# Reading a nanobody's interface with an HPt domain protein

The target is an HPt domain-containing protein from Paracoccaceae, possibly just one domain of it: MIRQPFNDISPDEADADLSQALGLAQAMFVELIVERIMAFEAYRKLASLSDQPQLEMAKIADIAHKISGVGATLGFGKAGALAAELDRAISDNPARLANPDYLKQVVDPRLEALLDELESLLDA

The starting binder is a nanobody of 116 residues: QVQLQESGGGLVQPGGSLRLSCAASGDVDSIVGMGWYRQSPGKQRELVATITSRGRAFHVYSVKGRFTISRENAKNAWYLQMNSLKPEDTGVYYCHARSVSGERSWGQGTQVTVSS

Predicted starting complex, target first:
């Protein structure tokens, strides 16, 4: 029994395995971030062309919901919090999604803030 | 529909450079994201670099500092400048576009071979 999480493998082997696993998970999350940024931009563009943007907004909310669920776990807690705010702005206010002023003044700034954070996580 | 055509691949020695080009035609106004993927022998196709509709470039760790994605919106084109090439960069390089509908378009691929 080794003293720290402290299991049957040696501390050096546990540290190397954990570090490699965390690196792979972050790389996978970063690639997912790029995919999500592109999806946000696509649905926002589609919503701007639509008489019924509620469908596109629901897709944006779904993406944001998934980000909020994993962001804190992988060290991206700010992105997770911003995603939760965006999700609530859409999901808790379905009747207001038909109002262009609500989309412009409430939804879009939250999406822009999330996009800014996601892009800052990308390695330029 | 969007059609993509790559050019610029070839044979180069380690440490050399190549510049890949991708020209888009068809429904180019629908493109919201663009990038480059590669497929090495015996491996799955993997992302190399992408550029977002807001202009932020992303490069995977293995090519960061050596490869640079850029775009030229007036020509509906994007590029991959590849410097300090290594044998492990050998593979077929595909340009890639994502449309507003979610559809992904791919070029036919251009071979890059880095050998001494």
């Amino acid at each position: 029994m080794i003293r720290q999480p402290f299991n049957d493998i040696s501390p050096d082997e546990a540290d190397a395995d954990l570090s490699q696993a965390l690196g792979l998970a972050q790389a996978m999350f970063v690639e997912l971030i790029v995919e999500r940024i592109m999806a946000f931009e696509a649905y926002r563009k589609l919503a701007s062309l639509s008489d019924q943007p509620q469908l596109e907004m629901a897709k944006i909310a779904d993406i944001a919901h998934k980000i909020s669920g994993v962001g804190a776990t992988l060290g991206f807690g700010k992105a997770g919090a911003l995603a939760a705010e965006l999700d609530r702005a859409i999901s808790d206010n379905p009747a207001r999604l038909a109002n262009p002023d609500y989309l412009k003044q409430v939804v879009d700034p939250r999406l822009e803030a999330l996009l800014d954070e996601l892009e800052s996580l990308l390695d330029a | 529909q969007v059609q993509l055509q790559e050019s610029g691949g070839g044979l180069v020695q380690p440490g050399g450079s190549l510049r890949l080009s991708c020209a888009a035609s068809g429904d180019v106004d629908s493109i919201v994201g663009m990038g480059w993927y590669r497929q090495s022998p015996g491996k799955q196709r993997e992302l190399v670099a992408t550029i977002t509709s807001r202009g932020r470039a992303f490069h995977v760790y293995s090519v960061k500092g050596r490869f640079t994605i850029s775009r030229e919106n007036a020509k509906n084109a994007w590029y991959l400048q590849m410097n300090s090439l290594k044998p492990e960069d050998t593979g077929v390089y595909y340009c890639h576009a994502r449309s507003v509908s979610g559809e992904r378009s791919w070029g036919q691929g251009t071979q890059v071979t880095v050998s001494s």

The site is a helical surface. A nonpolar strip of the target runs through V30, V34, I37, M38, A42 and L46, with E41 and K45 alongside, while its acidic E112, D116 and E119 lie near L115 and L122. The binder's CDR2 spans part of the strip and the acidic patch, and CDR1 and CDR3 approach A42 and K45. Numbering runs sequentially along each chain and follows no antibody scheme.

Every structure and outcome here is a computational prediction, with nothing measured. Each variant is made from, and compared with, the best design so far, called the reference. Swaps are always in the binder.

## CDR3 and CDR1 along the target helix

Q: R98 in CDR3 lies against the target's M38 and A39. What does R98→Y do?

A: The modelled interface improves, and Y98 is carried forward. Tyrosine keeps the contact with M38 and gives up A39. A broad aromatic ring is plausibly a better partner for methionine than a flexible, charged chain.

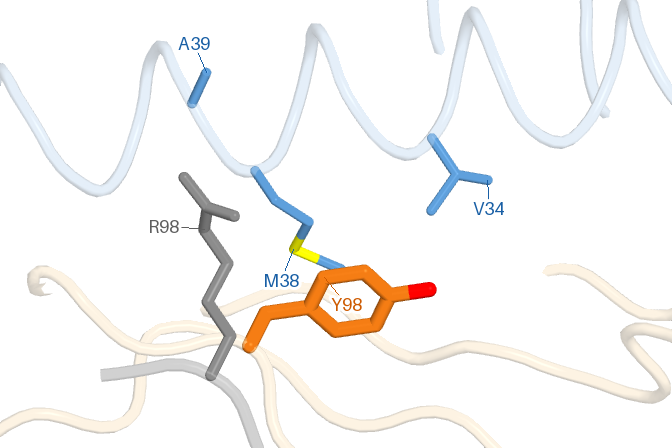
R98→Y near the target's V34, M38 and A39, with the old side chain gray, the new one orange and target residues blue. Only one of the repeated predictions is pictured each time, with dashes for its possible hydrogen bonds; a bond that most other predictions lack is treated as absent in the text.

Q: I31 in CDR1 only grazes the target's K45. How does I31→S fare?

A: It underperforms in silico and is dropped. S31 makes a backbone hydrogen bond to K45, and the binder's V32 now touches that lysine too. These gains do not explain the result; perhaps isoleucine helps hold the loop in shape.

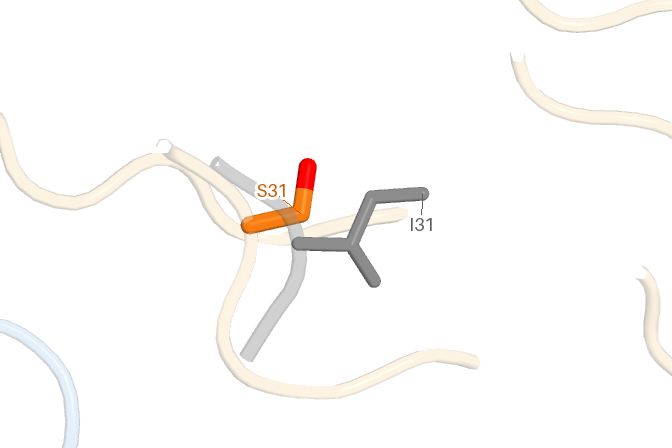
I31→S, with no target residue near enough to be drawn.

## CDR2, the nonpolar strip and neighbouring loops

Q: F58 in CDR2 rests on the target's V30 and L122, while R104 in CDR3 has no lasting target contact. What comes of F58→I + R104→H?

A: The pair outperforms the reference in silico, and both swaps stay. I58 touches V34 and L122, while H104 remains off the target. The binder's framework residue L47 gains a backbone hydrogen bond to E31 and contact with V34, and its T50 reaches M38. A smaller side chain at 58 may let this face settle closer, though this variant alone cannot divide the credit.

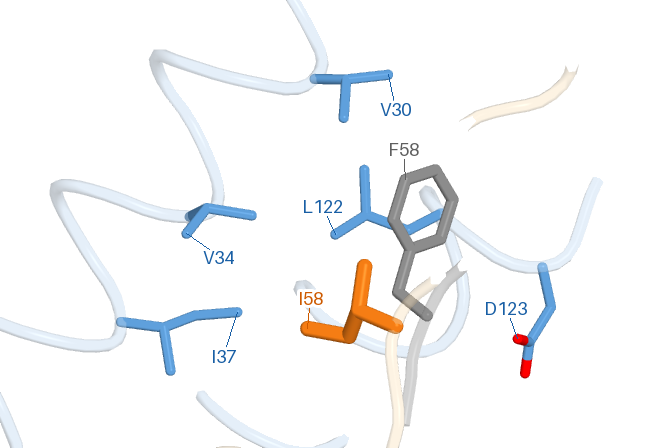
F58→I beside the target's V30, V34, I37, L122 and D123.

Q: V32 in CDR1 sits against the target's A42 and K45. What happens with V32→E?

A: The modelled interface deteriorates sharply. E32 keeps A42 and forms a salt bridge with K45, but it also lies close to the target's negatively charged E41. The binder's D29 loses its backbone hydrogen bond to K45, and its Y61 loses V30. Repulsion and the cost of stripping water from a carboxylate probably outweigh the salt bridge.

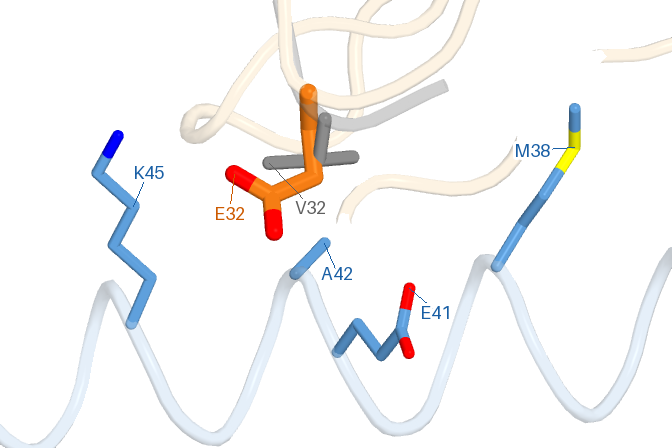
V32→E among the target's M38, E41, A42 and K45.

Q: T50 in CDR2 touches the target's V34 and M38. How does T50→W compare?

A: This variant underperforms in silico. Tryptophan keeps both partners and adds I37, and the binder's K64 gains a hydrogen bond to the backbone of D123. However, Y61 again leaves the target's V30. The large ring may shift the binder, adding contact locally at the expense of the overall fit.

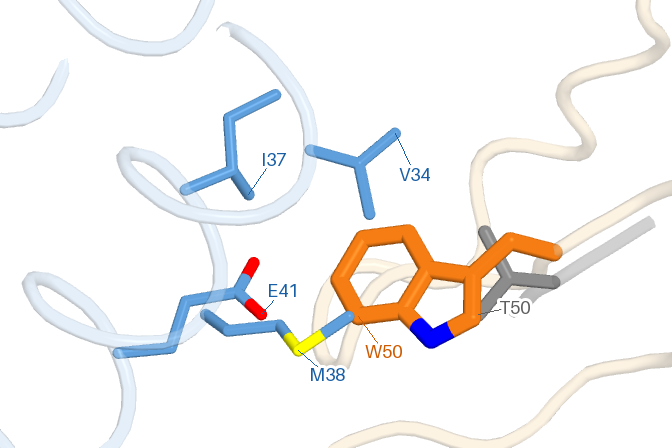
T50→W with the target's V34, I37, M38 and E41.

Q: Y98 lies on the target's M38, and H104 has no stable target partner. What follows from Y98→R + H104→S?

A: The modelled interface deteriorates, so Y98 and H104 remain. R98 touches M38 and forms a salt bridge with the target's E35, while S104 stays out of contact. Two positions change, but the result agrees with the earlier single swap in preferring tyrosine to arginine at 98.

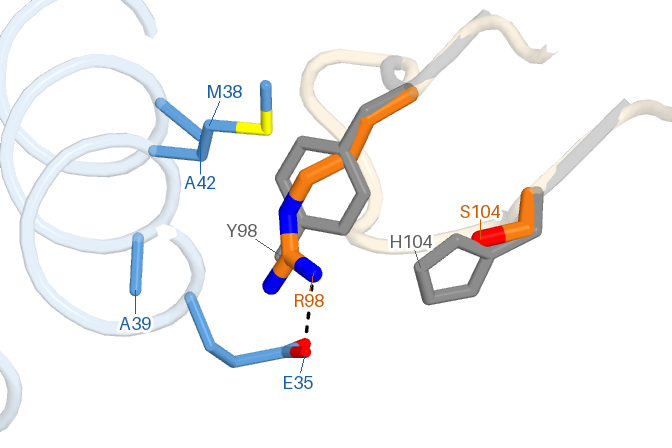
Y98→R + H104→S, shown with the target's E35, M38, A39 and A42.

Q: V32 still meets the target's A42 and K45. What about V32→I?

A: The two designs perform about equally in silico, and valine stays. I32 touches E41 and A42, while the binder's D29 loses its backbone hydrogen bond to K45. Isoleucine preserves valine's branched, nonpolar character, which seems to suit this spot, but its extra carbon brings no net gain.

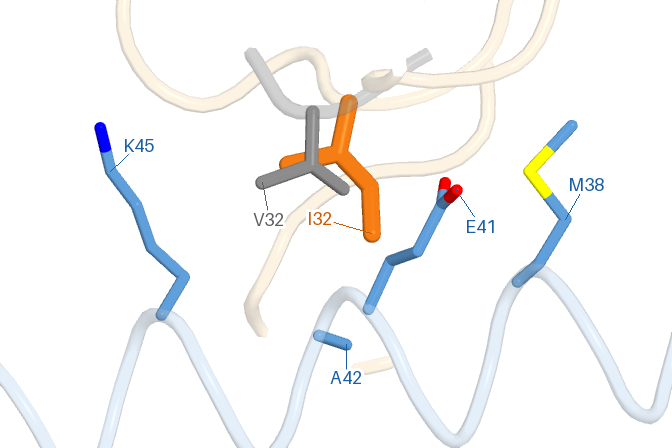
V32→I next to the target's M38, E41, A42 and K45.

Q: I58 contacts the target's V34 and L122. What does I58→F do on its own?

A: It underperforms the reference in silico. Phenylalanine trades V34 for V30 and keeps L122. The binder's Y98 picks up A39, but its L47 loses V34, T50 loses M38 and Y61 loses V30. With H104 unchanged, this isolates the benefit of I58, which probably leaves its neighbours room to reach the strip.

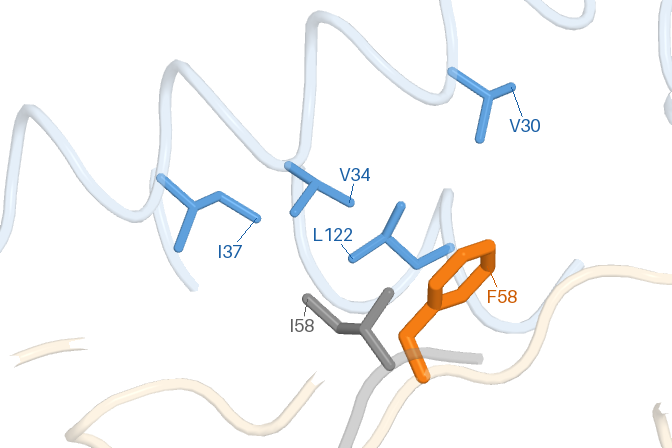
I58→F against the target's V30, V34, I37 and L122.

Q: E103 in CDR3 makes no consistent contact with the target. What is the effect of E103→S?

A: The modelled interface is essentially unchanged, and E103 is kept. Serine finds no partner either, so the charge at this position appears to matter little.

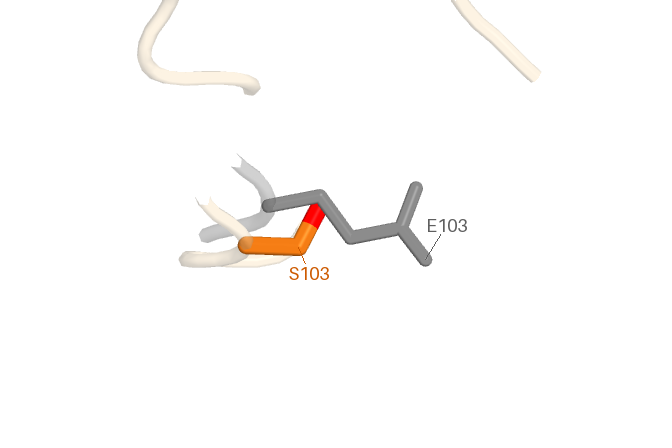
E103→S, where no target residue lies close enough to be shown.

Q: I31 brushes the target's K45, and V32 rests on A42 and K45. How does I31→H + V32→N turn out?

A: It underperforms badly in silico. H31 has no lasting contact, N32 only skims E41, A42 and K45, and the binder's Y61 loses V30. Either swap could be responsible, since polar replacements have already fared poorly at each position. The pattern suggests that this stretch of CDR1 needs nonpolar side chains.

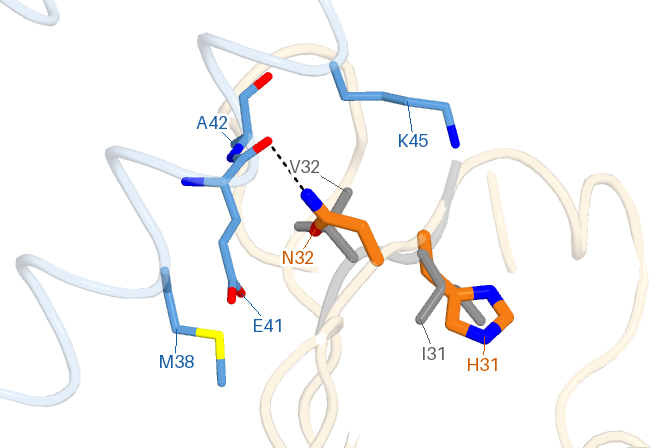
I31→H + V32→N near the target's M38, E41, A42 and K45.

Q: In CDR2, I51 has only a glancing contact with the target's M38, and T52 lies on I37. What results from I51→M + T52→H?

A: The modelled interface deteriorates severely. M51 has no steady partner, whereas H52 touches I37, E41 and E119 and hydrogen-bonds to E119. The binder's H96 gains M38, but its L47 and Y61 lose V34 and V30. Histidine may crowd the centre, or methionine may unsettle the loop; the two cannot be separated here.

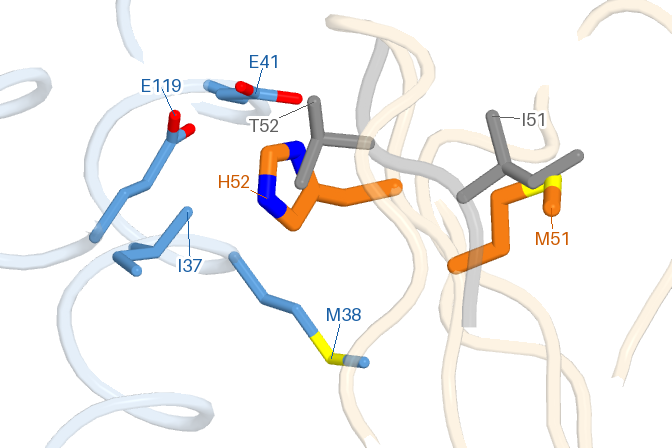
I51→M + T52→H with the target's I37, M38, E41 and E119.

## Around M38, E41 and A42

Q: S99 in CDR3 is just within reach of the target's A42. What does S99→L bring?

A: The modelled interface improves, and L99 joins the reference. Leucine also only grazes A42, so the contacts offer no explanation. It may steady CDR3 between Y98 and V100, both of which rest on the target.

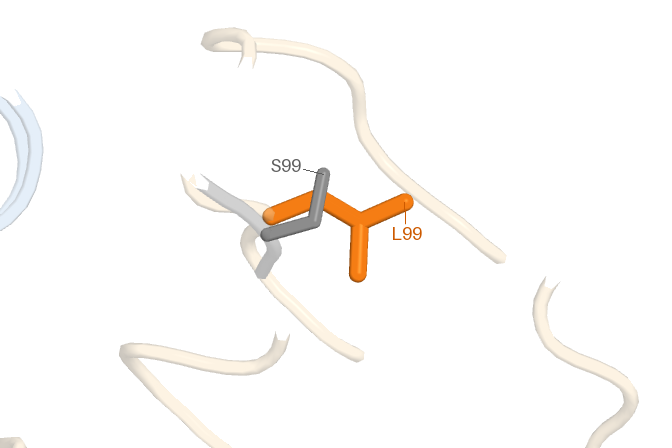
S99→L, with no target residue sufficiently close to appear.

Q: S53 in CDR2 hydrogen-bonds to the target's E41, through its backbone as well as its side chain, and Y98 covers M38. How does S53→N + Y98→V perform?

A: The variant underperforms in silico. N53 touches E41 without the hydrogen bonds, V98 still meets M38, and the binder's Y61 loses V30. The lost polar anchor and the smaller surface at 98 are both plausible causes.

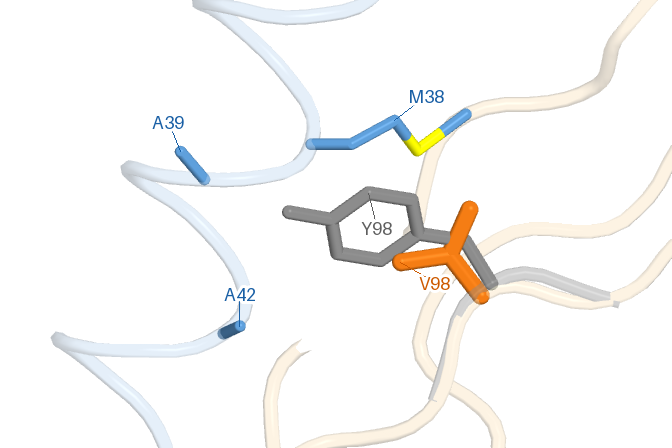
Y98→V beside the target's M38, A39 and A42.

Q: In the current reference, V32 rests only on the target's A42. What does V32→I do in this setting?

A: Again the modelled interface holds about level, and valine remains. I32 keeps A42, while the binder's K75 comes near the similarly charged K45 of the target. Either branched side chain appears adequate.

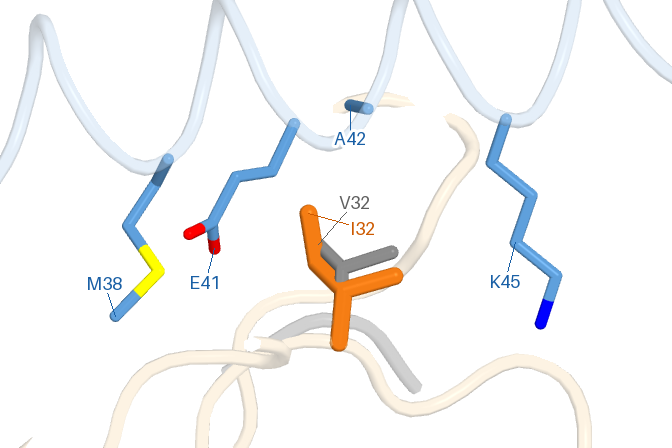
V32→I with the target's M38, E41, A42 and K45 around it.

Q: Y98 leans on the target's M38. What happens with Y98→M?

A: The modelled interface deteriorates. M98 still touches M38, as has every residue tried here, so that contact alone does not explain the preference. Tyrosine's flat, rigid ring may cover the methionine better than a flexible or short side chain can.

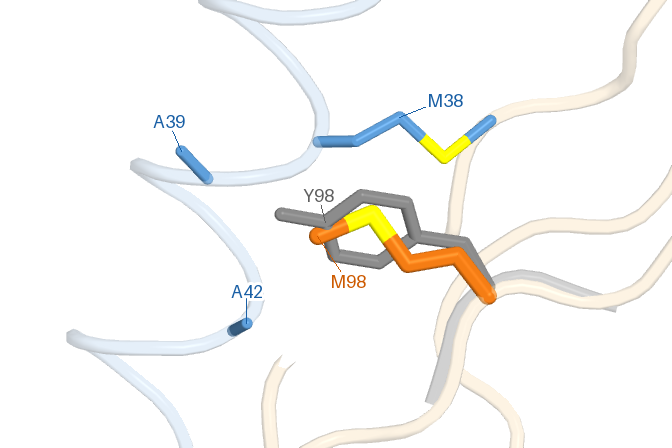
Y98→M near the target's M38, A39 and A42.

## The acidic patch and the CDR3 edge

Q: R54 in CDR2 forms salt bridges with the target's E112, D116 and E119, touches E41 and L115, and sits near the positively charged R44. V100 in CDR3 lies against the target's A42, K45 and L46. What comes of R54→K + V100→T?

A: This pair underperforms by a wide margin in silico. K54 loses the salt bridges and packing but stays near R44, and T100 loses A42. The binder's T52 leaves I37, S53 loses its backbone hydrogen bond to E41, and R56 trades a salt bridge with D123 for one with D116. Arginine's broad guanidinium group can probably span the acidic cluster where lysine's single amine cannot, although T100 may share the blame.

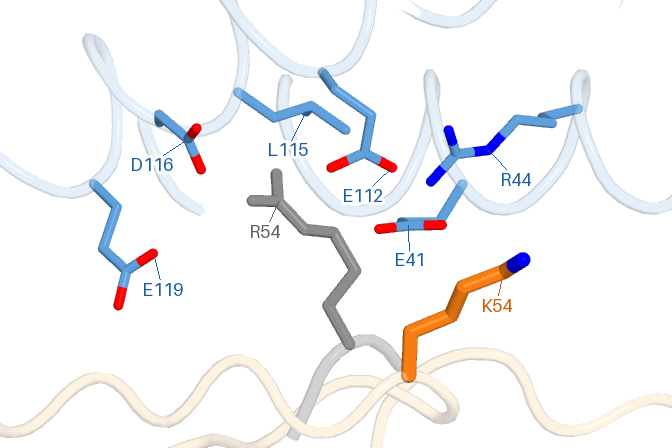
R54→K with the target's E41, R44, E112, L115, D116 and E119.

## The resulting design and what the target favors

The best design carries F58→I + R98→Y + S99→L + R104→H. It far outperforms the starting nanobody in silico, and its interface is predicted with confidence.

Its sequence is: QVQLQESGGGLVQPGGSLRLSCAASGDVDSIVGMGWYRQSPGKQRELVATITSRGRAIHVYSVKGRFTISRENAKNAWYLQMNSLKPEDTGVYYCHAYLVSGEHSWGQGTQVTVSS

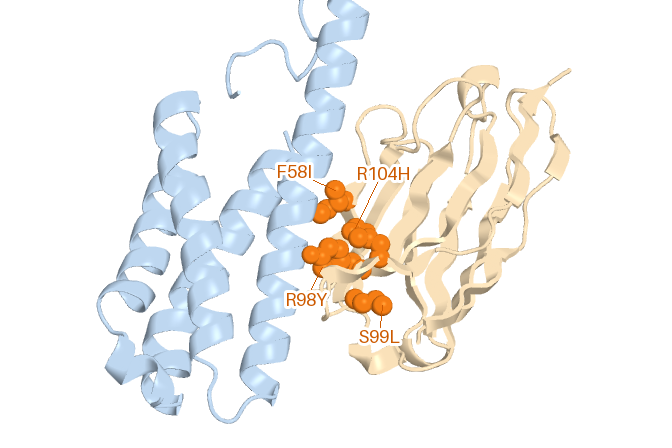
The final complex, with the target pale blue, the binder pale orange and side chains that differ from the start as orange spheres.

Along the target's nonpolar strip, the predictions favor a close fit over bulk. The binder's I58 meets V34 and L122, compact threonines at 50 and 52 cover V34, I37 and M38, and framework residues L47, V60 and Y61 extend the contact toward V30. Aromatic Y98 suits M38, and small, branched V32 and V100 sit by A42. I31 and L99 are favored despite little direct contact, while H104 has no demonstrated benefit of its own.

On the polar side, the predictions favor keeping the binder's R54 in the acidic patch and S53 on E41, though each was changed only alongside another swap. The binder's R56 adds salt bridges with E119 and D123.

The models argue against large rings at 50 and 58, polar side chains at 31 and 32, and especially a negative charge at 32, beside the target's E41. A new salt bridge or hydrogen bond is no guarantee of better predicted binding, particularly when it comes with lost contact at the target's V30 and V34.